Biochemist: This site on the CatB-related O-acetyltransferase from Nitrospira sp. mixes greasy strands with charged loops. How does a minibinder cover the former while repaying polar groups for the water they lose?

The target is: MYIEEGLIAGDYVYIGPYSQLSPQVHIGHYSSLSAHVAVVGRDHYCDTPGTPIVFSGRPPSCVTRIGADVLVGHGAILLRGITIGNGAIVGAGAVVTKDVPPYAIVGGVPARVLRYRFNEQEHAIHEAMLAEPTRRGTHPGRPR

The starting binder is: RNLIDQVKDLKFLKIADPNDDTYKNPRLISVERVDEDDSTTLVFTYEVEDNGKKKEVVLFIGV

Here is the predicted structure of the unmutated complex.
Amino acid sequence: MYIEEGLIAGDYVYIGPYSQLSPQVHIGHYSSLSAHVAVVGRDHYCDTPGTPIVFSGRPPSCVTRIGADVLVGHGAILLRGITIGNGAIVGAGAVVTKDVPPYAIVGGVPARVLRYRFNEQEHAIHEAMLAEPTRRGTHPGRPR
Amino acid sequence: RNLIDQVKDLKFLKIADPNDDTYKNPRLISVERVDEDDSTTLVFTYEVEDNGKKKEVVLFIGV
Repeated sequence: MYIEEGLIAGDYVYIGPYSQLSPQVHIGHYSSLSAHVAVVGRDHYCDTPGTPIVFSGRPPSCVTRIGADVLVGHGAILLRGITIGNGAIVGAGAVVTKDVPPYAIVGGVPARVLRYRFNEQEHAIHEAMLAEPTRRGTHPGRPR
Repeated sequence: RNLIDQVKDLKFLKIADPNDDTYKNPRLISVERVDEDDSTTLVFTYEVEDNGKKKEVVLFIGV
């Protein structure tokens, strides 16, 4: 487990074992990162002819945003600085290099949208719930 | 640095969208270890303020 500075969490967030979070990760309510999830930093610039990558400098710090009610599957890799919309699902072992739309289910290397969780009416119901103060469910959740 | 020191002063998001609004005055009030057959979870309970009212929020960390 390796969590760098600037983590901001919602209520009822889970971070699985062996996960590795670069600085400035924000995770919304109810979201779960499974085991071996990595948020990896954008490294050195690589676009200066005549300059080795290691001497090319680095982009400024950025925020990686994971929305509310997101599930990030086991072993997924997230590029630092992306936004994962509320309700999205990231498949196990996916490599996510671009923003993920809300409620999208994405998978693969590189990850692509496979489908959406909800139709229009179901989406509205879920969005209304997410706008409310956080609460606990009626089914068993985690141990607490 | 240990895990408790890394997260004891954590800020908490107030709402479900990405505007980064956070609760005031987070305070870690307990850490509970929960063991199951093939996993261990640390349960961090914080007290925060929401419009002058106290509220509990929880962070779970698998170890």

Structural biologist: We can follow that mutant by mutant, though all structures and outcomes here are computed, not measured. Replacements are always in the binder, and the residues they contact are the target's.

Biochemist: Take Leu10 to Tyr, Asp20 to Tyr and Lys55 to Gln. Only Lys55, on the fourth strand, has a steady partner, hydrogen bonding to Thr134. Could these weaken predicted binding?

Structural biologist: Yes, they likely weaken it greatly. The pose shifts, Tyr20 meets His26 and Arg65, and Gln55 loses Thr134. That loss may matter, but the replacements cannot be separated.

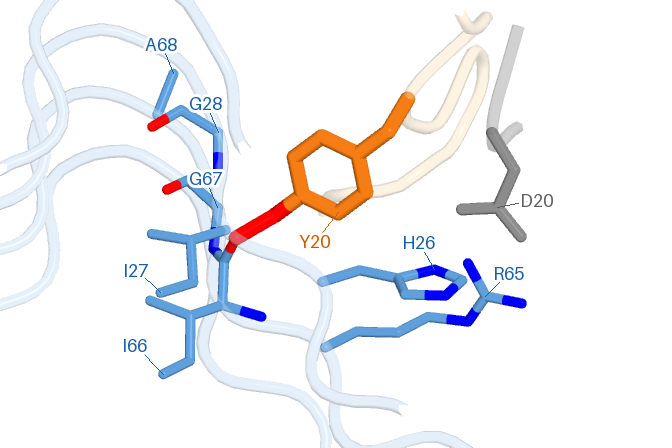
Asp20 to Tyr near target His26 and Arg65, with the old side chain gray, the new orange and the target blue. Dashes in these pictures mark polar contacts in a single prediction; the text follows the consensus of the predictions, so the two can differ.

Biochemist: Next are Leu3 to Ile, Phe12 to Tyr and Ala16 to Thr. Helical Leu3 touches Met1; the others lack steady partners. Is predicted affinity better?

Structural biologist: Yes, better, making this the running best. Binder Ile3 adds target Ile3, while first-strand Thr16 rests against Ile8 and pairs backbones with Ala9. Elsewhere, Glu32 gains a salt bridge to Arg144. Strand pairing plausibly helps, though the credit is shared.

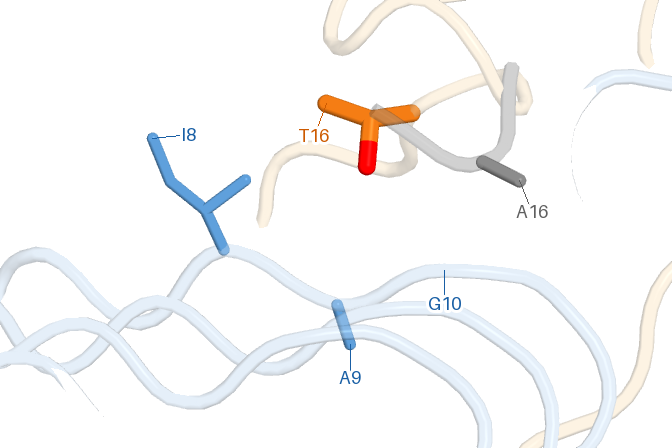
Ala16 to Thr beside target Ile8, Ala9 and Gly10.

Biochemist: Suppose I order Leu10 to Pro with Lys14 to Gln. Leu10 sits unengaged in a loop; Lys14 touches Ile8 and pairs backbones with Leu7 and Ala9. Should I expect better or worse binding?

Structural biologist: Better; predicted binding improves, and both carry forward. Gln14 keeps the backbone bonds, and binder Lys11 gains a salt bridge to Glu5. Pro10 has no steady partner, but might stiffen the loop.

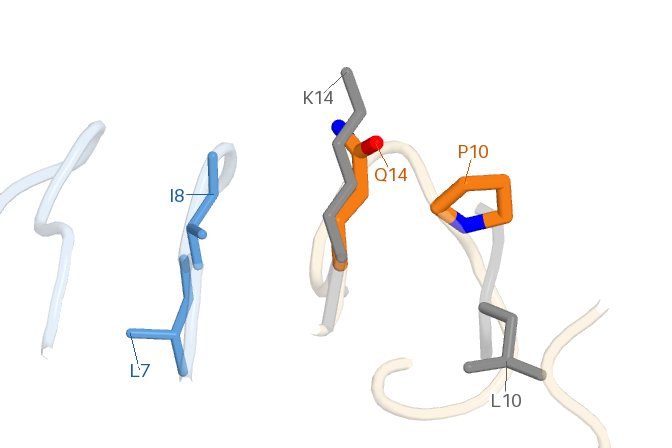
Lys14 to Gln and Leu10 to Pro, with target Leu7 and Ile8.

Biochemist: Binder Tyr12 now lies against Ile3, Glu4 and Glu5 and bonds to Leu7's backbone; fourth-strand Leu59 touches Val13. How does modelled binding shift with Tyr12 to Ser and Leu59 to Phe?

Structural biologist: It shifts downward. Phe59 reaches Leu7, Ala9, Val13 and Ile15, but Ser12 disengages. Losing the ring may cost more than the extra packing returns.

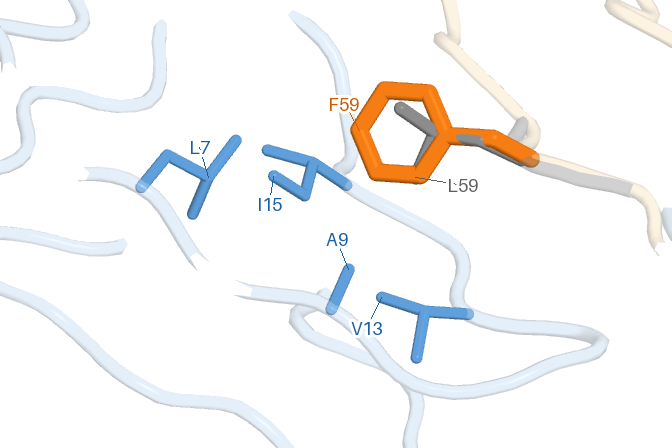
Leu59 to Phe among target Leu7, Ala9, Val13 and Ile15.

Biochemist: Consider Tyr12 to Met, Val34 to Ile and Phe60 to Asp. Besides Tyr12's loop contacts, Val34 touches Pro143, and Phe60 lies against target Tyr12, Val13, Tyr14 and Arg142. Is less affinity expected?

Structural biologist: Yes, far less is predicted. Met12 loses Ile3, and Ile34 loses Pro143. Asp60 keeps the backbone pairing and bonds to His139, but sheds most of the packing. A carboxylate probably suits this aromatic patch poorly, though it is not tested alone.

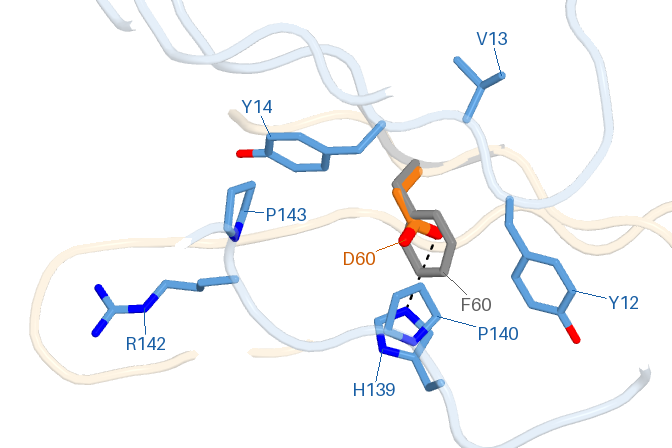
Phe60 to Asp near target Tyr12, Tyr14 and His139.

Biochemist: Could Asn2 to Ser, Leu13 to Ala and Ile15 to Leu weaken the modelled interaction? Asn2 is unengaged; on the first strand, Leu13 touches Leu7 and Ile15 grazes Ala9.

Structural biologist: Yes, they likely weaken it. Those contacts persist, while others with Ala131 and Pro143 disappear. Alanine may cover Leu7 less well, but the cause is unresolved.

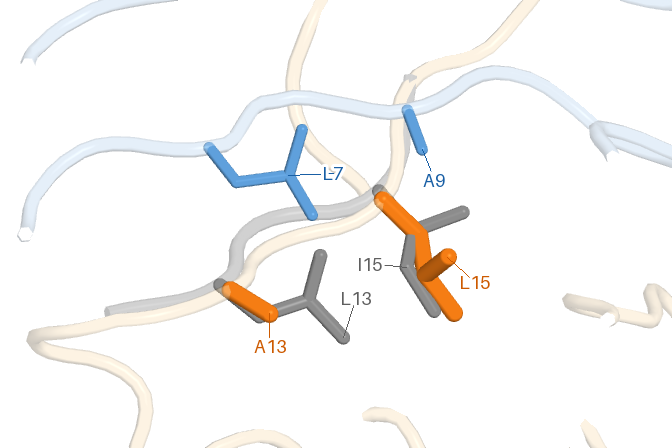
Leu13 to Ala and Ile15 to Leu, with target Leu7 and Ala9.

Biochemist: Loop residue Lys11 pairs with Glu5 and bonds to Gly6's backbone. Does Lys11 to Asn give better predicted affinity than the running best?

Structural biologist: No, poorer. Asn11 holds neither partner, and other contacts with target Met1 and Ile3 fade. A short, neutral amide presumably cannot match lysine's reach toward glutamate.

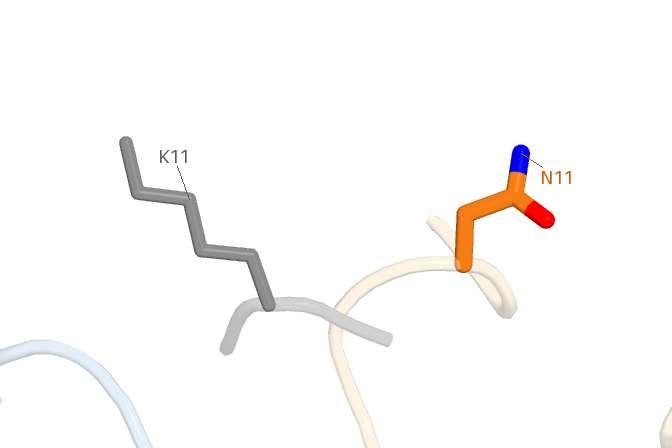
Lys11 to Asn, with no target residue close enough to draw.

Biochemist: What about ordering Lys11 to Arg with Tyr12 to His, in the loop that meets target Ile3 through Leu7? Better or worse?

Structural biologist: Worse; predicted binding drops. Both lose their partners, and Gln14 loses its backbone bond to Leu7. Keeping a charge and a ring seems insufficient to seat this loop.

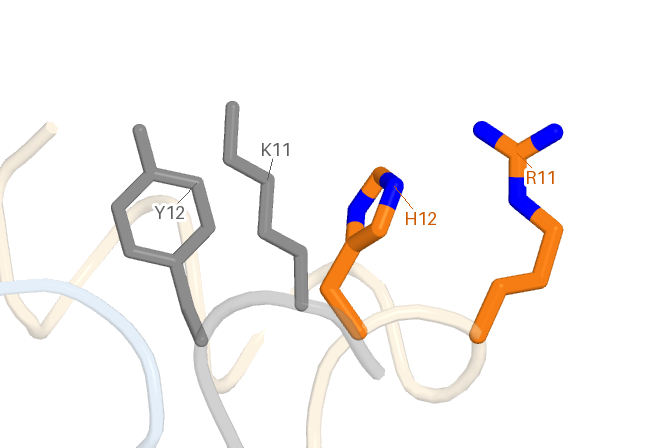
Lys11 to Arg and Tyr12 to His, with no target residue close enough to draw.

Biochemist: How does computed binding shift, if at all, with Leu59 to Met alone, where leucine rests on Val13?

Structural biologist: Downward. Met59 trades Val13 for target Ile15, and binder Tyr12 loses Ile3 and Leu7. Leucine's shape may matter beyond its greasiness.

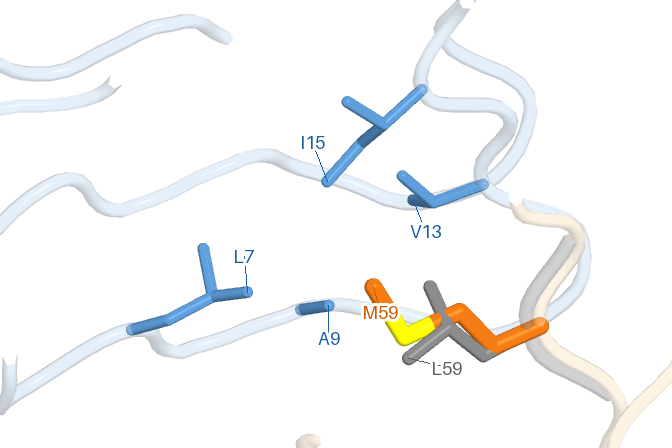
Leu59 to Met near target Val13 and Ile15.

Biochemist: Second-strand Val34 touches Pro143. Does Val34 to Asn retain less predicted affinity?

Structural biologist: No, about the same, and the running best stands. Asn34 lets go of Pro143, suggesting that contact contributes little.

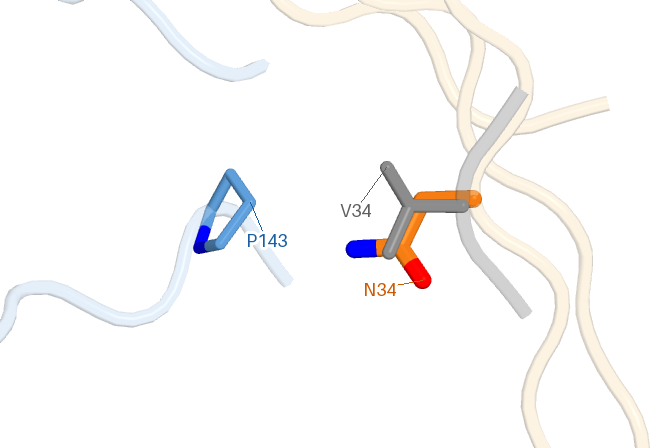
Val34 to Asn beside target Pro143.

Biochemist: Could Ile15 to Leu alone weaken the modelled interaction? The isoleucine only brushes Ala9.

Structural biologist: Unlikely; it should strengthen it, and this becomes the running best. Leu15 also just brushes Ala9, so contacts don't explain the gain. The earlier loss with this replacement probably came from its companions.

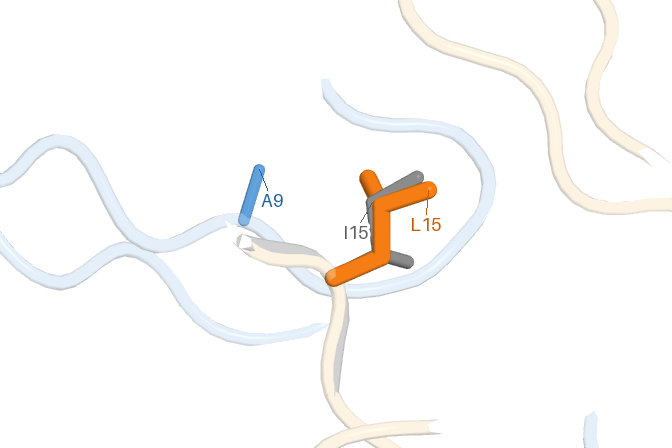
Ile15 to Leu beside target Ala9.

Biochemist: Lys11 lies along Glu5, and Lys55 bonds to Thr134. Do Lys11 to Leu and Lys55 to Phe improve predicted affinity?

Structural biologist: No, it is far poorer. Leu11 still touches Glu5 and Gly6, but Phe55, with no side-chain donor, loses Thr134. Both mutants replacing Lys55 fall steeply, implicating it without isolating it.

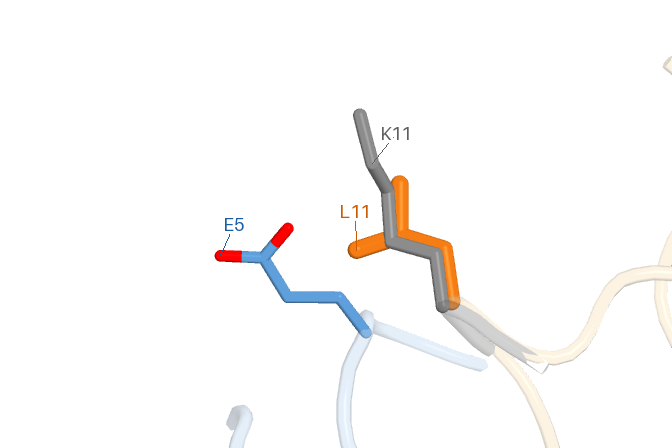
Lys11 to Leu beside target Glu5.

Biochemist: Say I order Glu32 to Leu with Leu59 to Asn. Second-strand Glu32 pairs with Arg144, and Leu59 covers Val13. Is the forecast better or worse?

Structural biologist: Worse; predicted binding drops. Leu32 loses the salt bridge, and Asn59 swaps Val13 for a bond to Gly10's backbone. Each plausibly mismatches its old partner's chemistry.

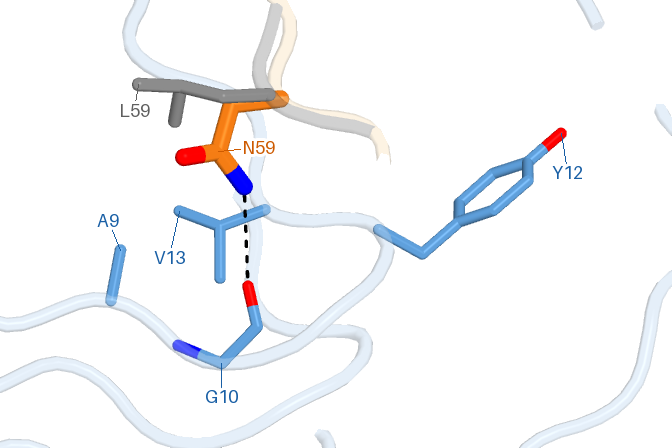
Leu59 to Asn near target Gly10 and Val13.

Biochemist: How does predicted binding move with Phe60 to Trp, where the ring contacts target Tyr12, Val13, Tyr14 and Arg142?

Structural biologist: It moves down. Trp60 keeps both tyrosines and the backbone pairing, but exchanges packing on Val13 and Arg142 for Thr138, His139 and Pro140. Contacts elsewhere with Pro143 and Arg144 lapse, so the larger ring may crowd that loop.

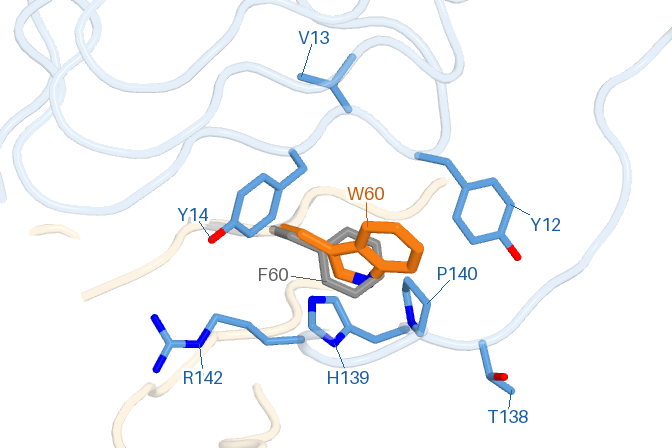
Phe60 to Trp among target Tyr12, Tyr14, His139 and Pro140.

Biochemist: Does Glu32 to Leu with Leu59 to Met retain less computed affinity? Their current partners are Arg144 and Val13.

Structural biologist: Yes, less. The salt bridge goes, and Met59 merely skims Ala9 and Val13. Since methionine already fares worse alone, Glu32's contribution remains uncertain.

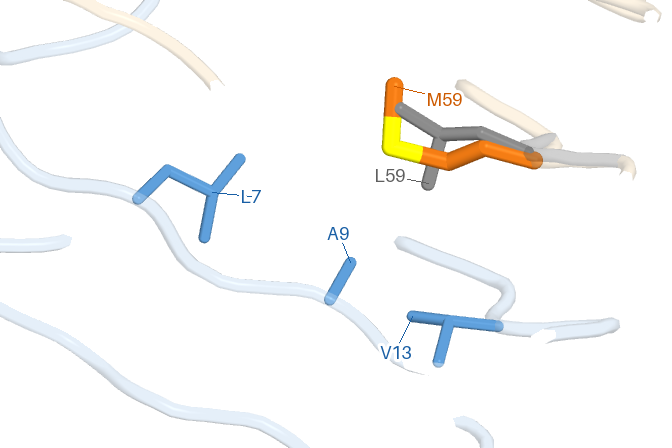
Leu59 to Met near target Leu7, Ala9 and Val13.

Biochemist: Loop residue Pro18 touches His29 and Ala131; third-strand Thr41 grazes Tyr14 and Pro143. Could Pro18 to Asn and Thr41 to Met weaken predicted binding?

Structural biologist: Yes, they likely do. Asn18 hydrogen bonds to His29 and Glu132's backbone but leaves Ala131, while Met41 settles against Tyr14. The new bonds may not repay lost water and proline's rigidity.

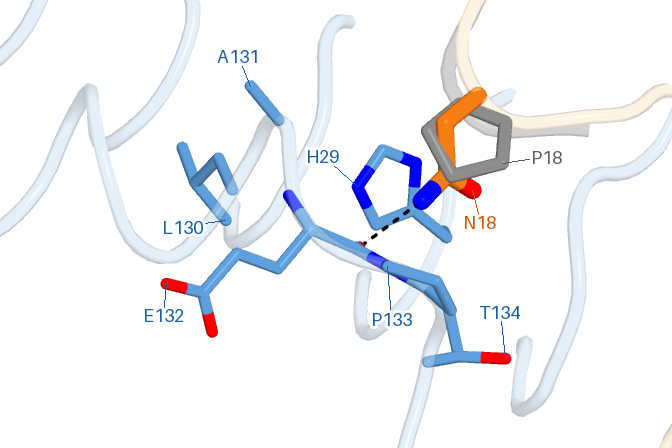
Pro18 to Asn near target His29, Ala131 and Glu132.

Biochemist: Thr16 rests against Ile8 and pairs backbones with Ala9. Does Thr16 to Ala give better modelled affinity?

Structural biologist: No, far poorer. The backbone bond survives, but the Ile8 contact goes, as do contacts between the binder's helix and target Tyr2 and Ile3. Threonine's branched side chain probably both covers Ile8 and favors the strand conformation.

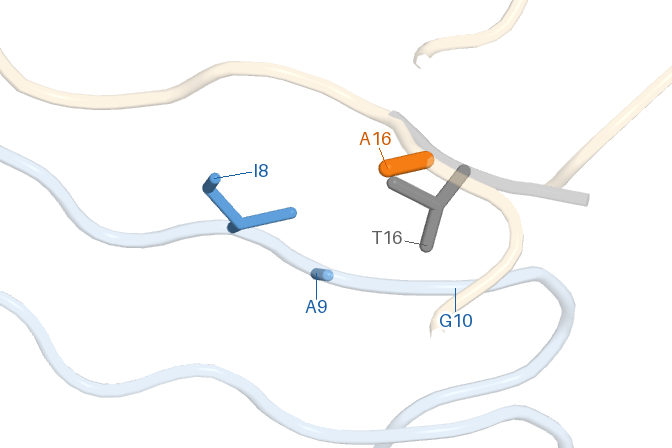
Thr16 to Ala beside target Ile8 and Ala9.

Biochemist: Should I order Lys11 to Arg with Val57 to Met? Lys11 meets Glu5 and Gly6; fourth-strand Val57 touches Asp11. Better or worse?

Structural biologist: Worse; predicted binding drops. Arg11 forms a salt bridge with Glu5 and Met57 adds Gly10, but contacts with Tyr2, Ala131 and Pro143 vanish. Local gains may come at the expense of overall fit.

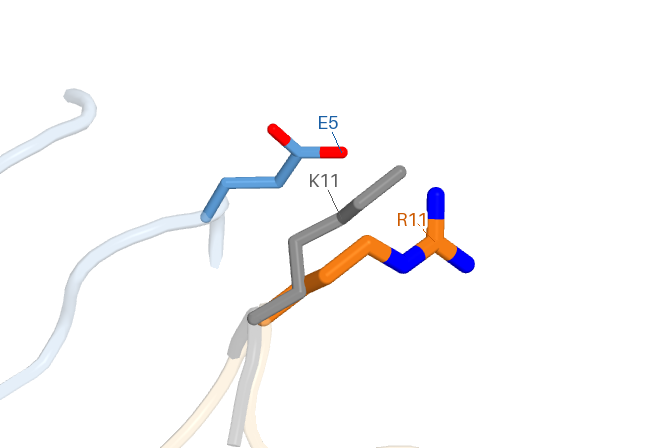
Lys11 to Arg beside target Glu5.

Biochemist: Which design is best overall?

Structural biologist: The one carrying Leu3 to Ile, Leu10 to Pro, Phe12 to Tyr, Lys14 to Gln, Ile15 to Leu and Ala16 to Thr. It is predicted to bind far better than the start, with a confidently modelled interface.

Its sequence is: RNIIDQVKDPKYLQLTDPNDDTYKNPRLISVERVDEDDSTTLVFTYEVEDNGKKKEVVLFIGV

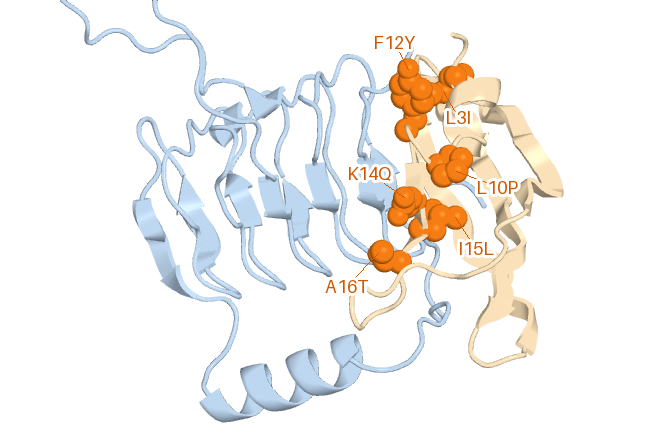
The final complex, target pale blue and binder pale orange, with side chains differing from the start as orange spheres.

Biochemist: So what does this target want?

Structural biologist: The predictions favor backbone pairing along two stretches: binder residues 11 to 16 with target Gly6 to Ala9, and binder 58 to 62 with target Asp11 to Ile15. On that frame, they favor branched Thr16 against Ile8, Leu59 against Val13, and Phe60 against the target's tyrosines, with long, positive Lys11 near Glu5 and leucine at binder position 15.

Less certainly, because they change only alongside other residues, they favor the binder's Tyr12 ring, Lys55 as a donor to Thr134, and acidic Glu32 opposite Arg144. Binder position 34 tolerates asparagine.

They disfavor trimming binder positions 11 or 16, methionine at 59, enlarging or charging 60, and adding contacts in one place while established ones loosen elsewhere.